Redesigning a Nanobody against an HPr-Family Phosphocarrier

What would you do with a tyrosine that sits among methionines on the surface of a helix? It offers a binder a flat aromatic ring, with greasy, flexible side chains beside it and charged residues around the edge. The target here is a phosphocarrier of the HPr family from Oscillospiraceae, one of the proteins that relay phosphate during bacterial sugar uptake. Every structure and every binding effect discussed here is a computed prediction; none has been measured.

The target's sequence: MLSTLRVMGGGEMVSEEVTVLNLLGLHARPIAKLVKTLSGSGDSVSLWKGDHSADAKDIYQIMMLDAKCGDQLKVCVDGPDESKTLETVVELFRAKFNET

The starting nanobody's sequence: EVQLVESGGGLVQPGGSLRLSCAASGRTISDYAMAWFRQAPGQEREFVAGIGPGNGKTLYADSVRGRFTNSRDNSKNTLYLQMNSLRAEDTAVYYCAALRVDYDDDTDEVSYERYWGQGTLVTVSS

Here is the predicted structure of the unmutated complex.
């Protein structure tokens, strides 16, 4: 039996920590790929660096994170496909957005 | 090319207020995302506040939310940061930044511009 109860719209979303593995950090090209990947999703996706969050569908907000190689971010997803969307984002980070 | 000049820094007591200005020239700032970053001695530069191009969304670091207000005056091509309820940990050099990204979805070509000002020092001390 699952013992966790979700209550109301302020309930839990799914989240996972990722690490920026790109040698040049989370610069404009990997950011553009992330935003393009999420463009058709109805889910709400945010990235957190410390006390600063960004809408993962907004290139400029992500650039303002100033995330560098080695930085840890928290990915939060809330929506109808949240587990699948989270898995997709995590895999982009693990694959270094197909960069070196 | 965009040139950015910050001003308005100074020495202020805890609980006080300052208003920083970032005067831009060369291009209109409405085409750029504009942001404030700060750097204390021996620390990494950190995000403070930002606003997207064309009166886009305003974003704040949690540590300044409710105390700082970022605003843009297009008629003066100037970005402002109103800082209230200042604390010792707000002591830093504050930098203005202008950001623009051009992404061609059809070709995956990305280019971007980032310009920095020279900074203005804010010291919060009794």

Numbering simply runs along each chain as shown. The tyrosine is the target's Tyr60, with Met63 and Met64 close by. In the starting model, the binder's Ala33, Pro53, Leu99 and Val101 all touch Tyr60. The binder's Asp62 and Ser63 pair with the target's Asp51, and its long third loop, CDR3, reaches the helix that begins near the target's Ala28. Each mutant below is compared with the template, meaning the best design so far.

Q: Determine whether predicted binding rises after Gly50Arg + Val110Ile. Gly50, in CDR2, just grazes the target's Met64; Val110, in CDR3, packs against the target's Ala28 and Arg29.

A: No, it is predicted to fall, and by a lot, so the template stays. The model finds no trustworthy placement for either new side chain. A long, charged arginine may suit the greasy surroundings of Met64 poorly, but the two mutations cannot be separated.

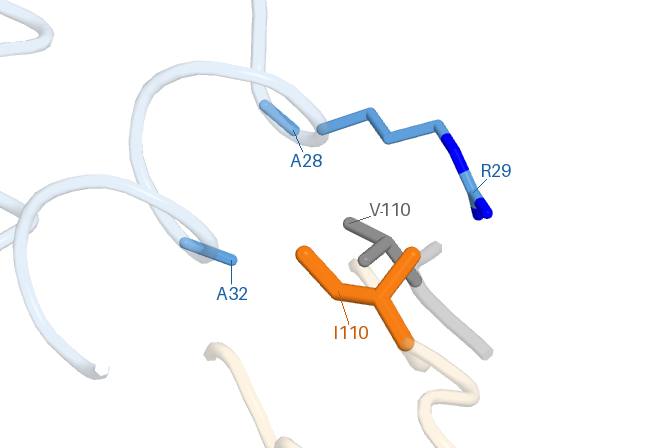
Val110Ile near the target's Ala28, Arg29 and Ala32, with the old side chain in gray, the new one in orange and the target's residues in blue. Each close-up shows one of several predicted models, with close polar atoms joined by dashes; a bond that most other predictions lack is treated as absent in the text.

Q: Should we expect Tyr103Leu to boost binding? Tyr103, in CDR3, lies against the target's Ala32.

A: No, expect no real change in predicted binding; the template stays. Leu103 keeps Ala32 and adds the target's Ile59, while contacts elsewhere, including the salt bridge from the binder's Asp105 to the target's Lys36, disappear. Perhaps the greasy gain and the polar losses roughly cancel.

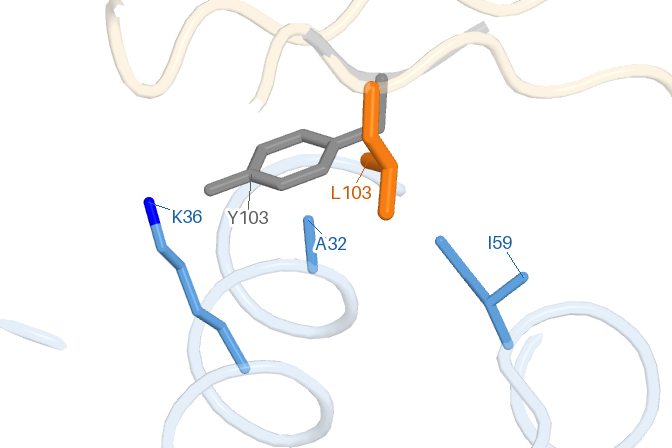
Tyr103Leu beside the target's Ala32, Lys36 and Ile59.

Q: How does the Gly50Lys + Leu99Asp mutant bind compared with the template? Gly50 still only grazes the target's Met64, while Leu99, in CDR3, packs on the target's Tyr60 and Met64.

A: Far more weakly, by prediction, and the template stays. Neither new side chain is placed with confidence. An aspartate where a leucine met Tyr60 and Met64 probably puts charge in a greasy spot, though the lysine may share the blame.

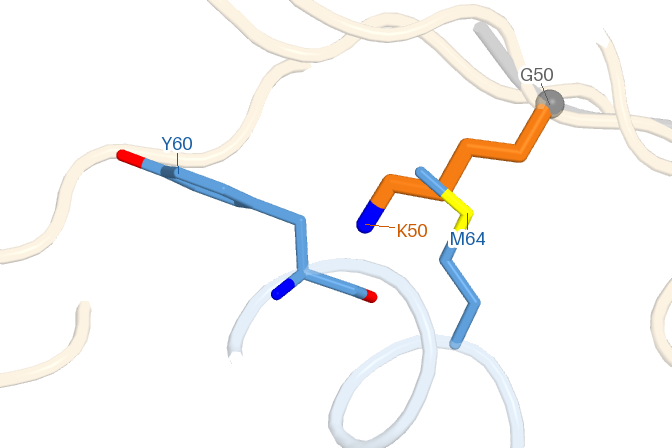
Gly50Lys laid onto the earlier design's pose, near the target's Tyr60 and Met64.

Q: Should Tyr112Asp be a priority when choosing which binders to make? Tyr112, in CDR3, packs on the target's Ala28 and Met63.

A: Yes, prioritize it: binding is predicted to improve, and Tyr112Asp joins the template. Asp112 keeps Ala28 but gives up Met63, which the binder's Leu99 now touches. The salt bridge from the binder's Arg114 to the target's Asp66 is absent from this model. A likely reason for the gain is that a negative charge suits the start of a helix.

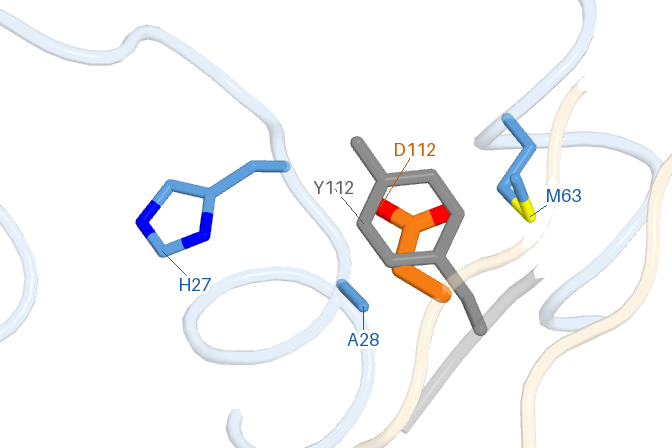
Tyr112Asp near the target's His27, Ala28 and Met63.

Q: Determine whether predicted binding rises after Asp108Ile. Asp108, in CDR3, has only a marginal contact with the target's Arg29 in the current template.

A: No, it is predicted to stay flat, and the template is unchanged. Ile108 is just as marginal at Arg29, and the salt bridge between the binder's Arg114 and the target's Asp66 returns. A side chain this lightly engaged probably has little to win or lose.

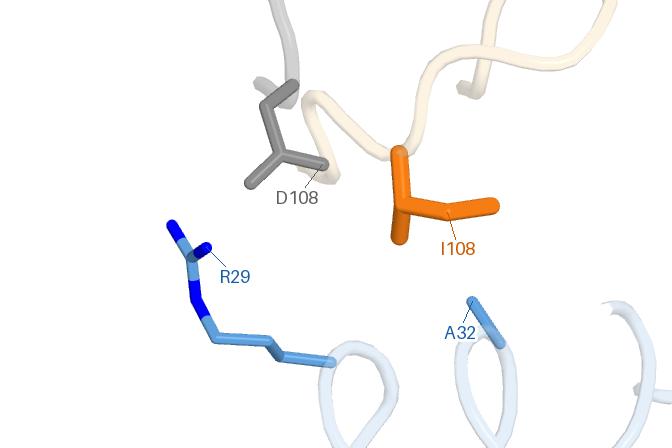
Asp108Ile near the target's Arg29 and Ala32.

Q: Should we expect Asp112Ile to boost binding? The template's Asp112 rests against the target's Ala28.

A: No, expect a predicted decline; aspartate stays. Ile112 touches both Ala28 and Met63, so it gains greasy contact, yet the binder's Asp62 loses its backbone pairing with the target's Asp51. Losing the negative charge near the helix start is a plausible cause.

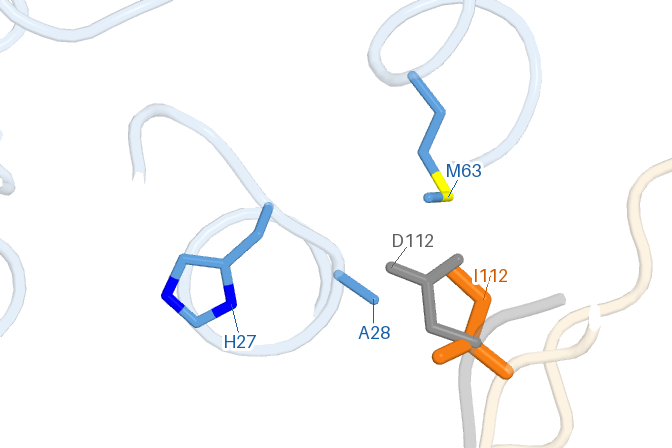
Asp112Ile near the target's His27, Ala28 and Met63.

Q: How does the Gly52Leu + Glu113Thr mutant bind compared with the template? Gly52, in CDR2, has no steady contact with the target, and Glu113, in CDR3, only brushes the target's Met63.

A: More tightly, by prediction, and both mutations enter the template. Leu52 now packs on the target's Gln61, while Thr113 has no lasting contact. The added greasy surface of leucine may help, but nothing here isolates it from the change at 113.

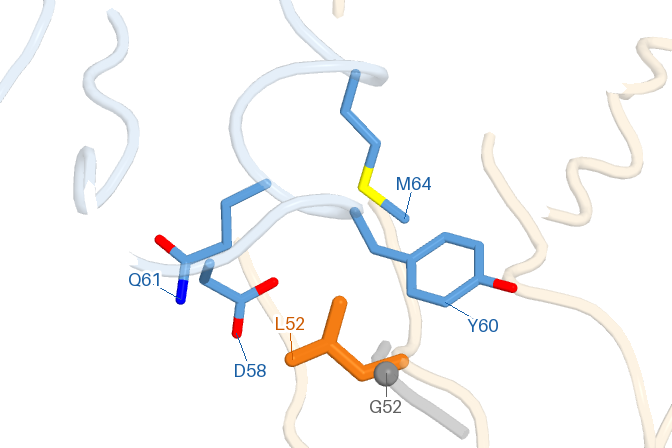
Gly52Leu near the target's Asp58, Tyr60, Gln61 and Met64.

Q: Should Asp112Asn + Arg114Ser be a priority? Asp112 packs on the target's Ala28 and Met63. Arg114, also in CDR3, packs on Met63, uses its side chain to hydrogen-bond that residue's backbone, and forms a salt bridge with the target's Asp66.

A: No, set it aside: predicted binding falls sharply, and the template stays. Asn112 keeps only Ala28, Ser114 touches nothing steadily, and pairing with the target's Asp51 is reduced. Both mutations remove a charge, which may explain the drop, but their shares are unknown.

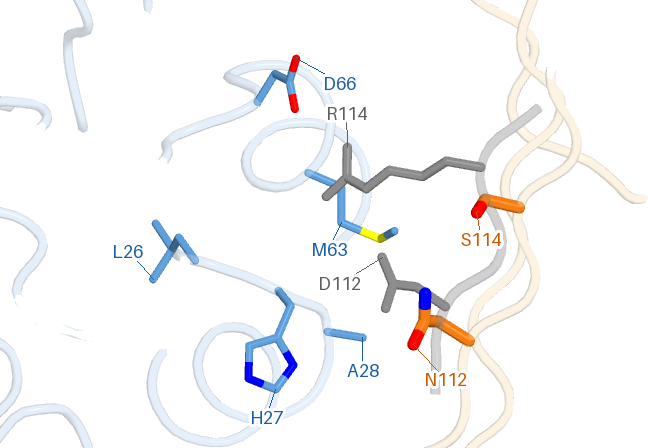
Asp112Asn and Arg114Ser near the target's Leu26, His27, Ala28, Met63 and Asp66.

Q: Determine whether predicted binding rises after Gly50Ser + Leu59Gly. Gly50 grazes the target's Met64, and Leu59, in CDR2, packs on the target's Gln61.

A: No, it is predicted to fall, so the template stays. Ser50 makes fuller contact with Met64, but Gly59 has no steady contact at all. Losing leucine's bulk over Gln61 could account for the decline, though the serine is not cleared.

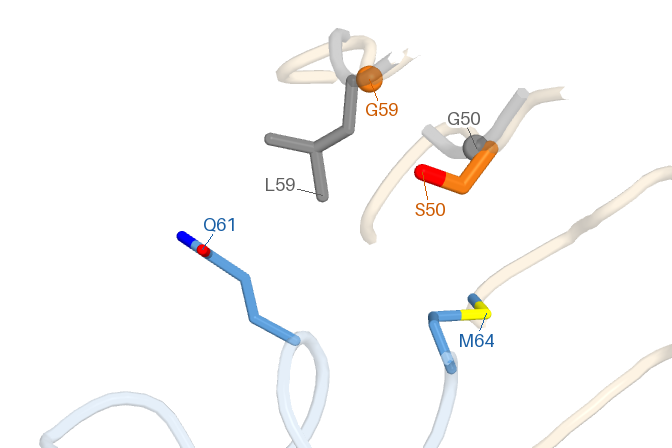
Gly50Ser and Leu59Gly near the target's Gln61 and Met64.

Q: Should we expect Val110Ala to boost binding? Val110 now packs on the target's Ala28 and Ala32.

A: No, expect no real change in predicted binding; valine stays in the template. Ala110 still reaches Ala28, and the binder's Tyr103 takes up contact with Ala32. That replacement contact may be why trimming the side chain costs so little.

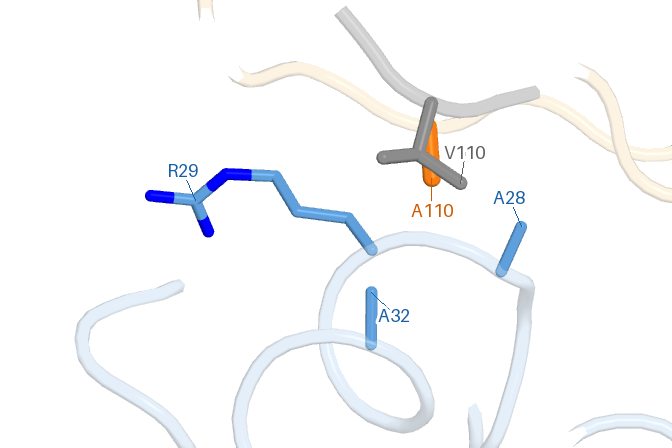
Val110Ala near the target's Ala28, Arg29 and Ala32.

Q: How does the Arg114Asp mutant bind compared with the template? Arg114 holds the target's Met63 and its backbone, and pairs with the target's Asp66.

A: More weakly, by prediction, and arginine stays. Asp114 has no steady contact, and some of the binder's bonds to the target's Asp51 go too. Reversing the charge probably swaps attraction to Asp66 for repulsion.

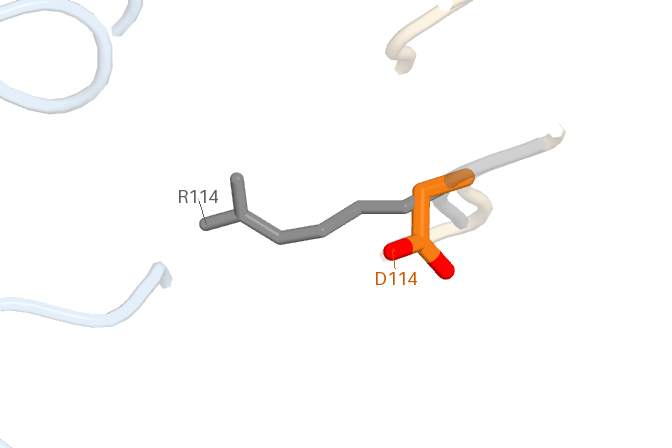
Arg114Asp, with the old binder laid onto the new pose and no target residue close enough to draw.

Q: Should Asp112Tyr be a priority? It puts the starting design's residue back into a template that has since changed, where Asp112 touches the target's Ala28 and Met63.

A: No, leave it out: predicted binding falls sharply, and aspartate stays. Tyr112 touches the same two target residues, while the binder's Val101 loses Ala28. Since contact is largely kept, the missing negative charge is again a reasonable suspect.

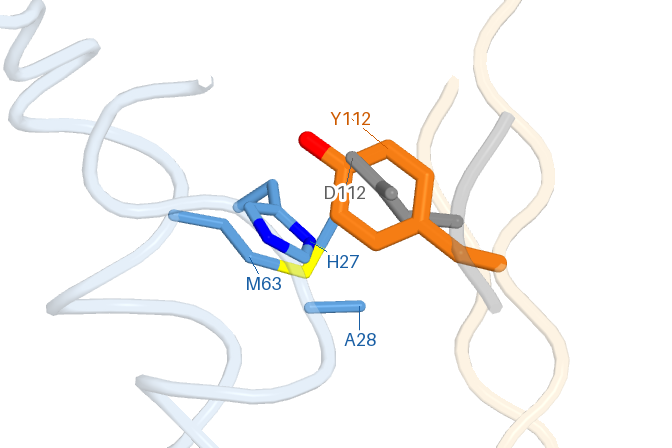
Asp112Tyr near the target's His27, Ala28 and Met63.

Q: Determine whether predicted binding rises after Thr107Gly. Thr107, in CDR3, has no steady contact with the target.

A: Yes, it is predicted to rise, and Thr107Gly joins the template. Gly107 touches nothing steadily either, and the binder's Val101 even loses the target's Ala28, so the contacts do not explain the gain. Glycine's flexibility might let the loop settle better.

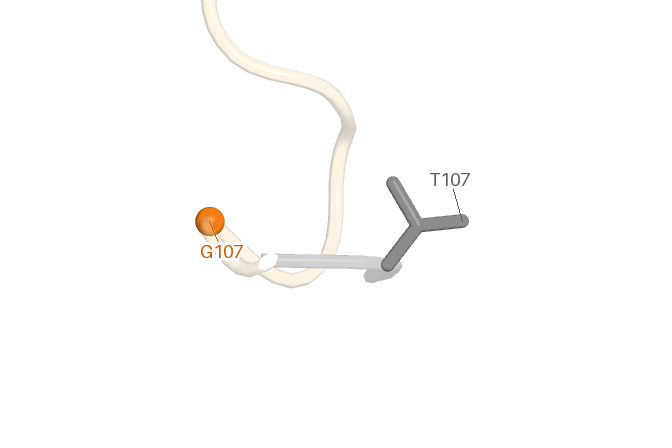
Thr107Gly, with the old binder laid onto the new pose and no target residue close enough to draw.

Q: Should we expect Pro53Tyr + Leu99Phe to boost binding? Pro53, in CDR2, packs on the target's Tyr60, and Leu99 packs on the target's Met63.

A: Yes, a predicted boost, and both mutations enter the template. Tyr53 stays on Tyr60, Phe99 covers both Met63 and Met64, and the binder's Tyr103 gains contact with the target's Ala28. Aromatic rings generally pack well against tyrosine and methionine, but the two contributions remain unseparated.

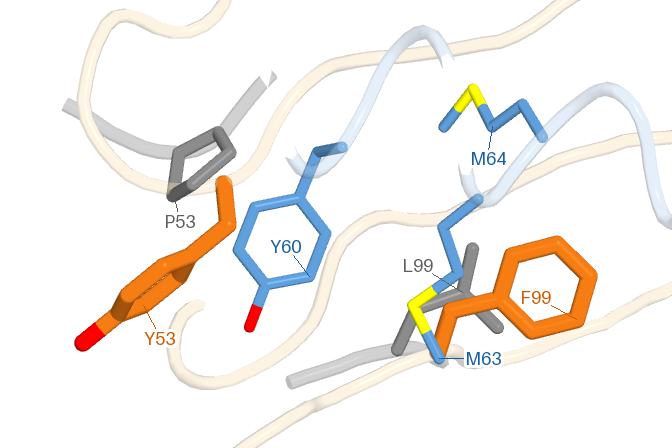
Pro53Tyr and Leu99Phe near the target's Tyr60, Met63 and Met64.

Q: How does the Asp112Thr mutant bind compared with the template? Asp112 now packs on the target's His27 and Ala28, and its side chain hydrogen-bonds the backbone of Ala28.

A: Far more weakly, by prediction, and aspartate stays. Thr112 touches Ala28 and Met63 but loses His27 and that hydrogen bond. Threonine is polar yet uncharged, which fits the idea that the charge matters.

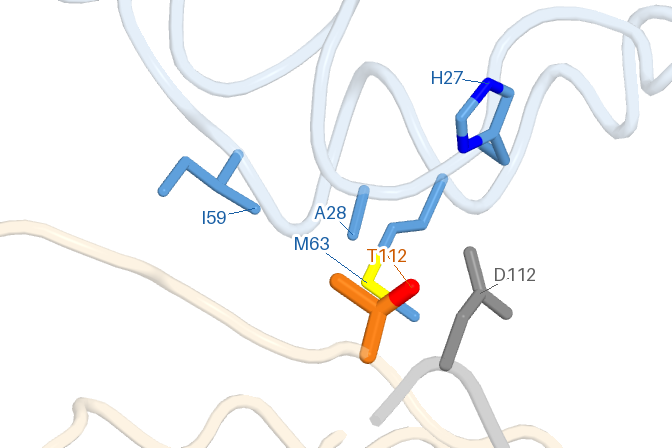
Asp112Thr near the target's His27, Ala28, Ile59 and Met63.

Q: Should Tyr53Arg + Phe99Pro be a priority? Tyr53 packs on the target's Tyr60, and Phe99 on the target's Met63 and Met64.

A: No, pass over it: predicted binding drops steeply, and the template stays. The model cannot place either replacement reliably. Two aromatic rings vanish together, a likely loss for this greasy patch, though neither can be blamed alone.

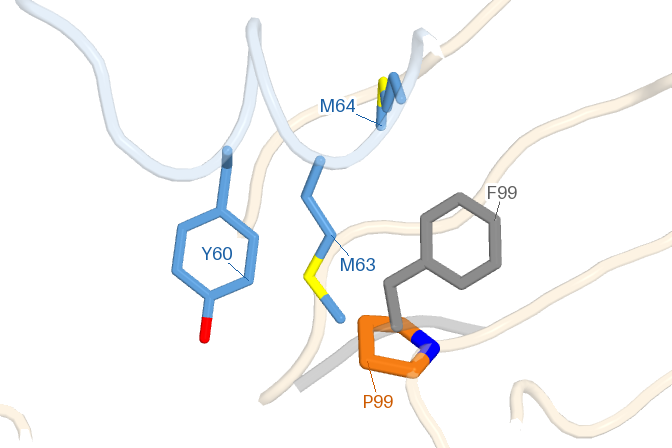
Phe99Pro laid onto the earlier design's pose, near the target's Tyr60, Met63 and Met64.

Q: Determine whether predicted binding rises after Leu52Phe. Leu52 now packs on the target's Tyr60, Gln61 and Met64.

A: No, it is predicted to fall, and leucine stays. Phe52 touches the same three residues, but the binder's Ala33 loses Tyr60, and so does the backbone hydrogen bond from Val101. The bulkier ring may push its neighbors out of place.

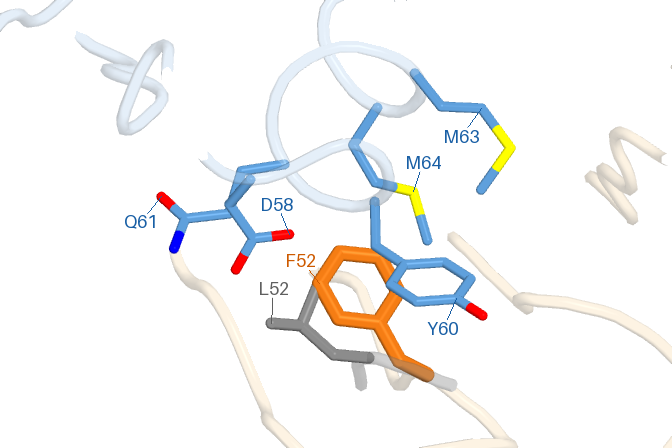
Leu52Phe near the target's Asp58, Tyr60, Gln61, Met63 and Met64.

Q: Should we expect Ala35Leu to boost binding? Ala35, in CDR1, has only a glancing contact with the target's Met64.

A: No, expect a large predicted decline; alanine stays. Leu35 does pack on Met64, but the binder's Phe47 loses the target's His52. Extra bulk probably crowds a tight spot.

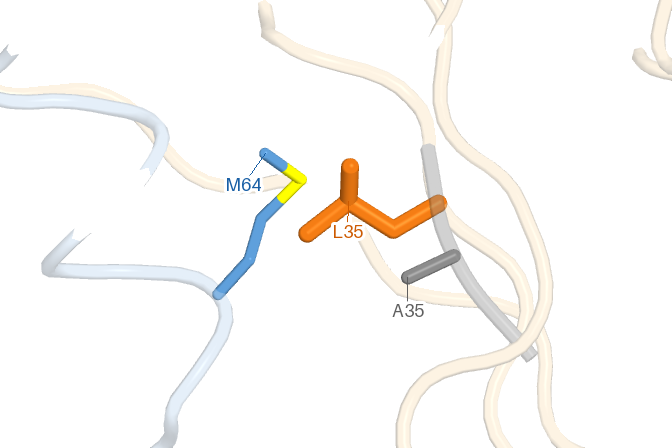
Ala35Leu near the target's Met64.

Q: How does the Phe99Trp mutant bind compared with the template? Phe99 packs on the target's Met63 and Met64.

A: Far more weakly, by prediction, and phenylalanine stays. Trp99 keeps both methionines and adds Tyr60, but the binder's Tyr103 loses its contact and hydrogen bond with the target's Ala28. The larger ring may be too big for the loop to accommodate.

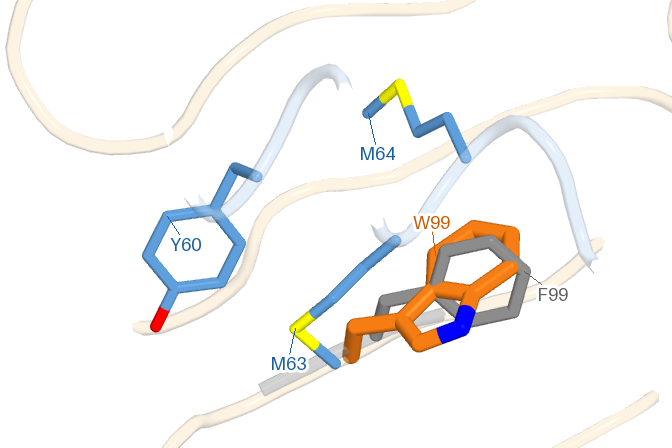
Phe99Trp near the target's Tyr60, Met63 and Met64.

So which design stands at the end? It is the template carrying Gly52Leu, Pro53Tyr, Leu99Phe, Thr107Gly, Tyr112Asp and Glu113Thr, and it is predicted to bind far better than the starting nanobody.

The final design's sequence: EVQLVESGGGLVQPGGSLRLSCAASGRTISDYAMAWFRQAPGQEREFVAGILYGNGKTLYADSVRGRFTNSRDNSKNTLYLQMNSLRAEDTAVYYCAAFRVDYDDDGDEVSDTRYWGQGTLVTVSS

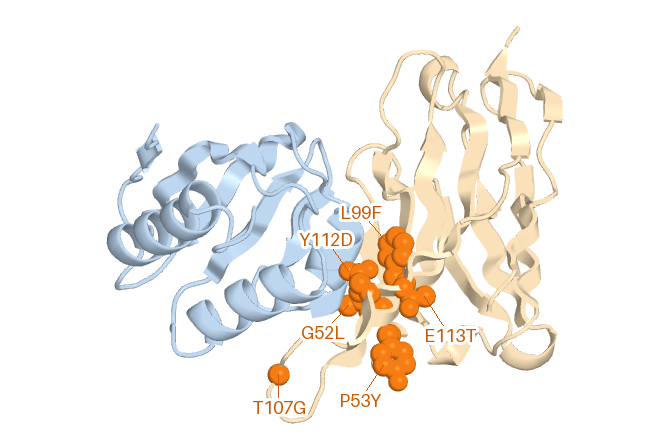
The whole final complex, with the target in pale blue, the binder in pale orange and the side chains that differ from the start as orange spheres.

What, then, does this target want from a binder? Around its Tyr60, Met63 and Met64, the predictions favor greasy side chains of the right size. At binder position 99, phenylalanine looks best, arriving together with Tyr53; tryptophan is predicted to be much worse, and aspartate and proline appear only in poor pairs. At 52, leucine is favored over phenylalanine, though its own gain came alongside Glu113Thr. At 35, keep alanine small. Leu59 is worth keeping over Gln61, and Gly50 is best left alone, but each of those warnings comes from paired mutations.

Near the target's His27 and Ala28, position 112 wants aspartate: tyrosine, isoleucine and threonine are each predicted to be worse, and asparagine fared badly in a pair. At 114, arginine suits the target's Asp66 and Met63; aspartate weakens predicted binding, and serine appears only in a losing pair.

Positions 103, 108 and 110 tolerate at least one substitution each, so they offer some freedom. Glycine at 107 is favored for reasons the contacts do not show. Above all, avoid judging a mutation by added contact alone: several bulkier side chains here touch as much of the target or more, and are still predicted to bind worse.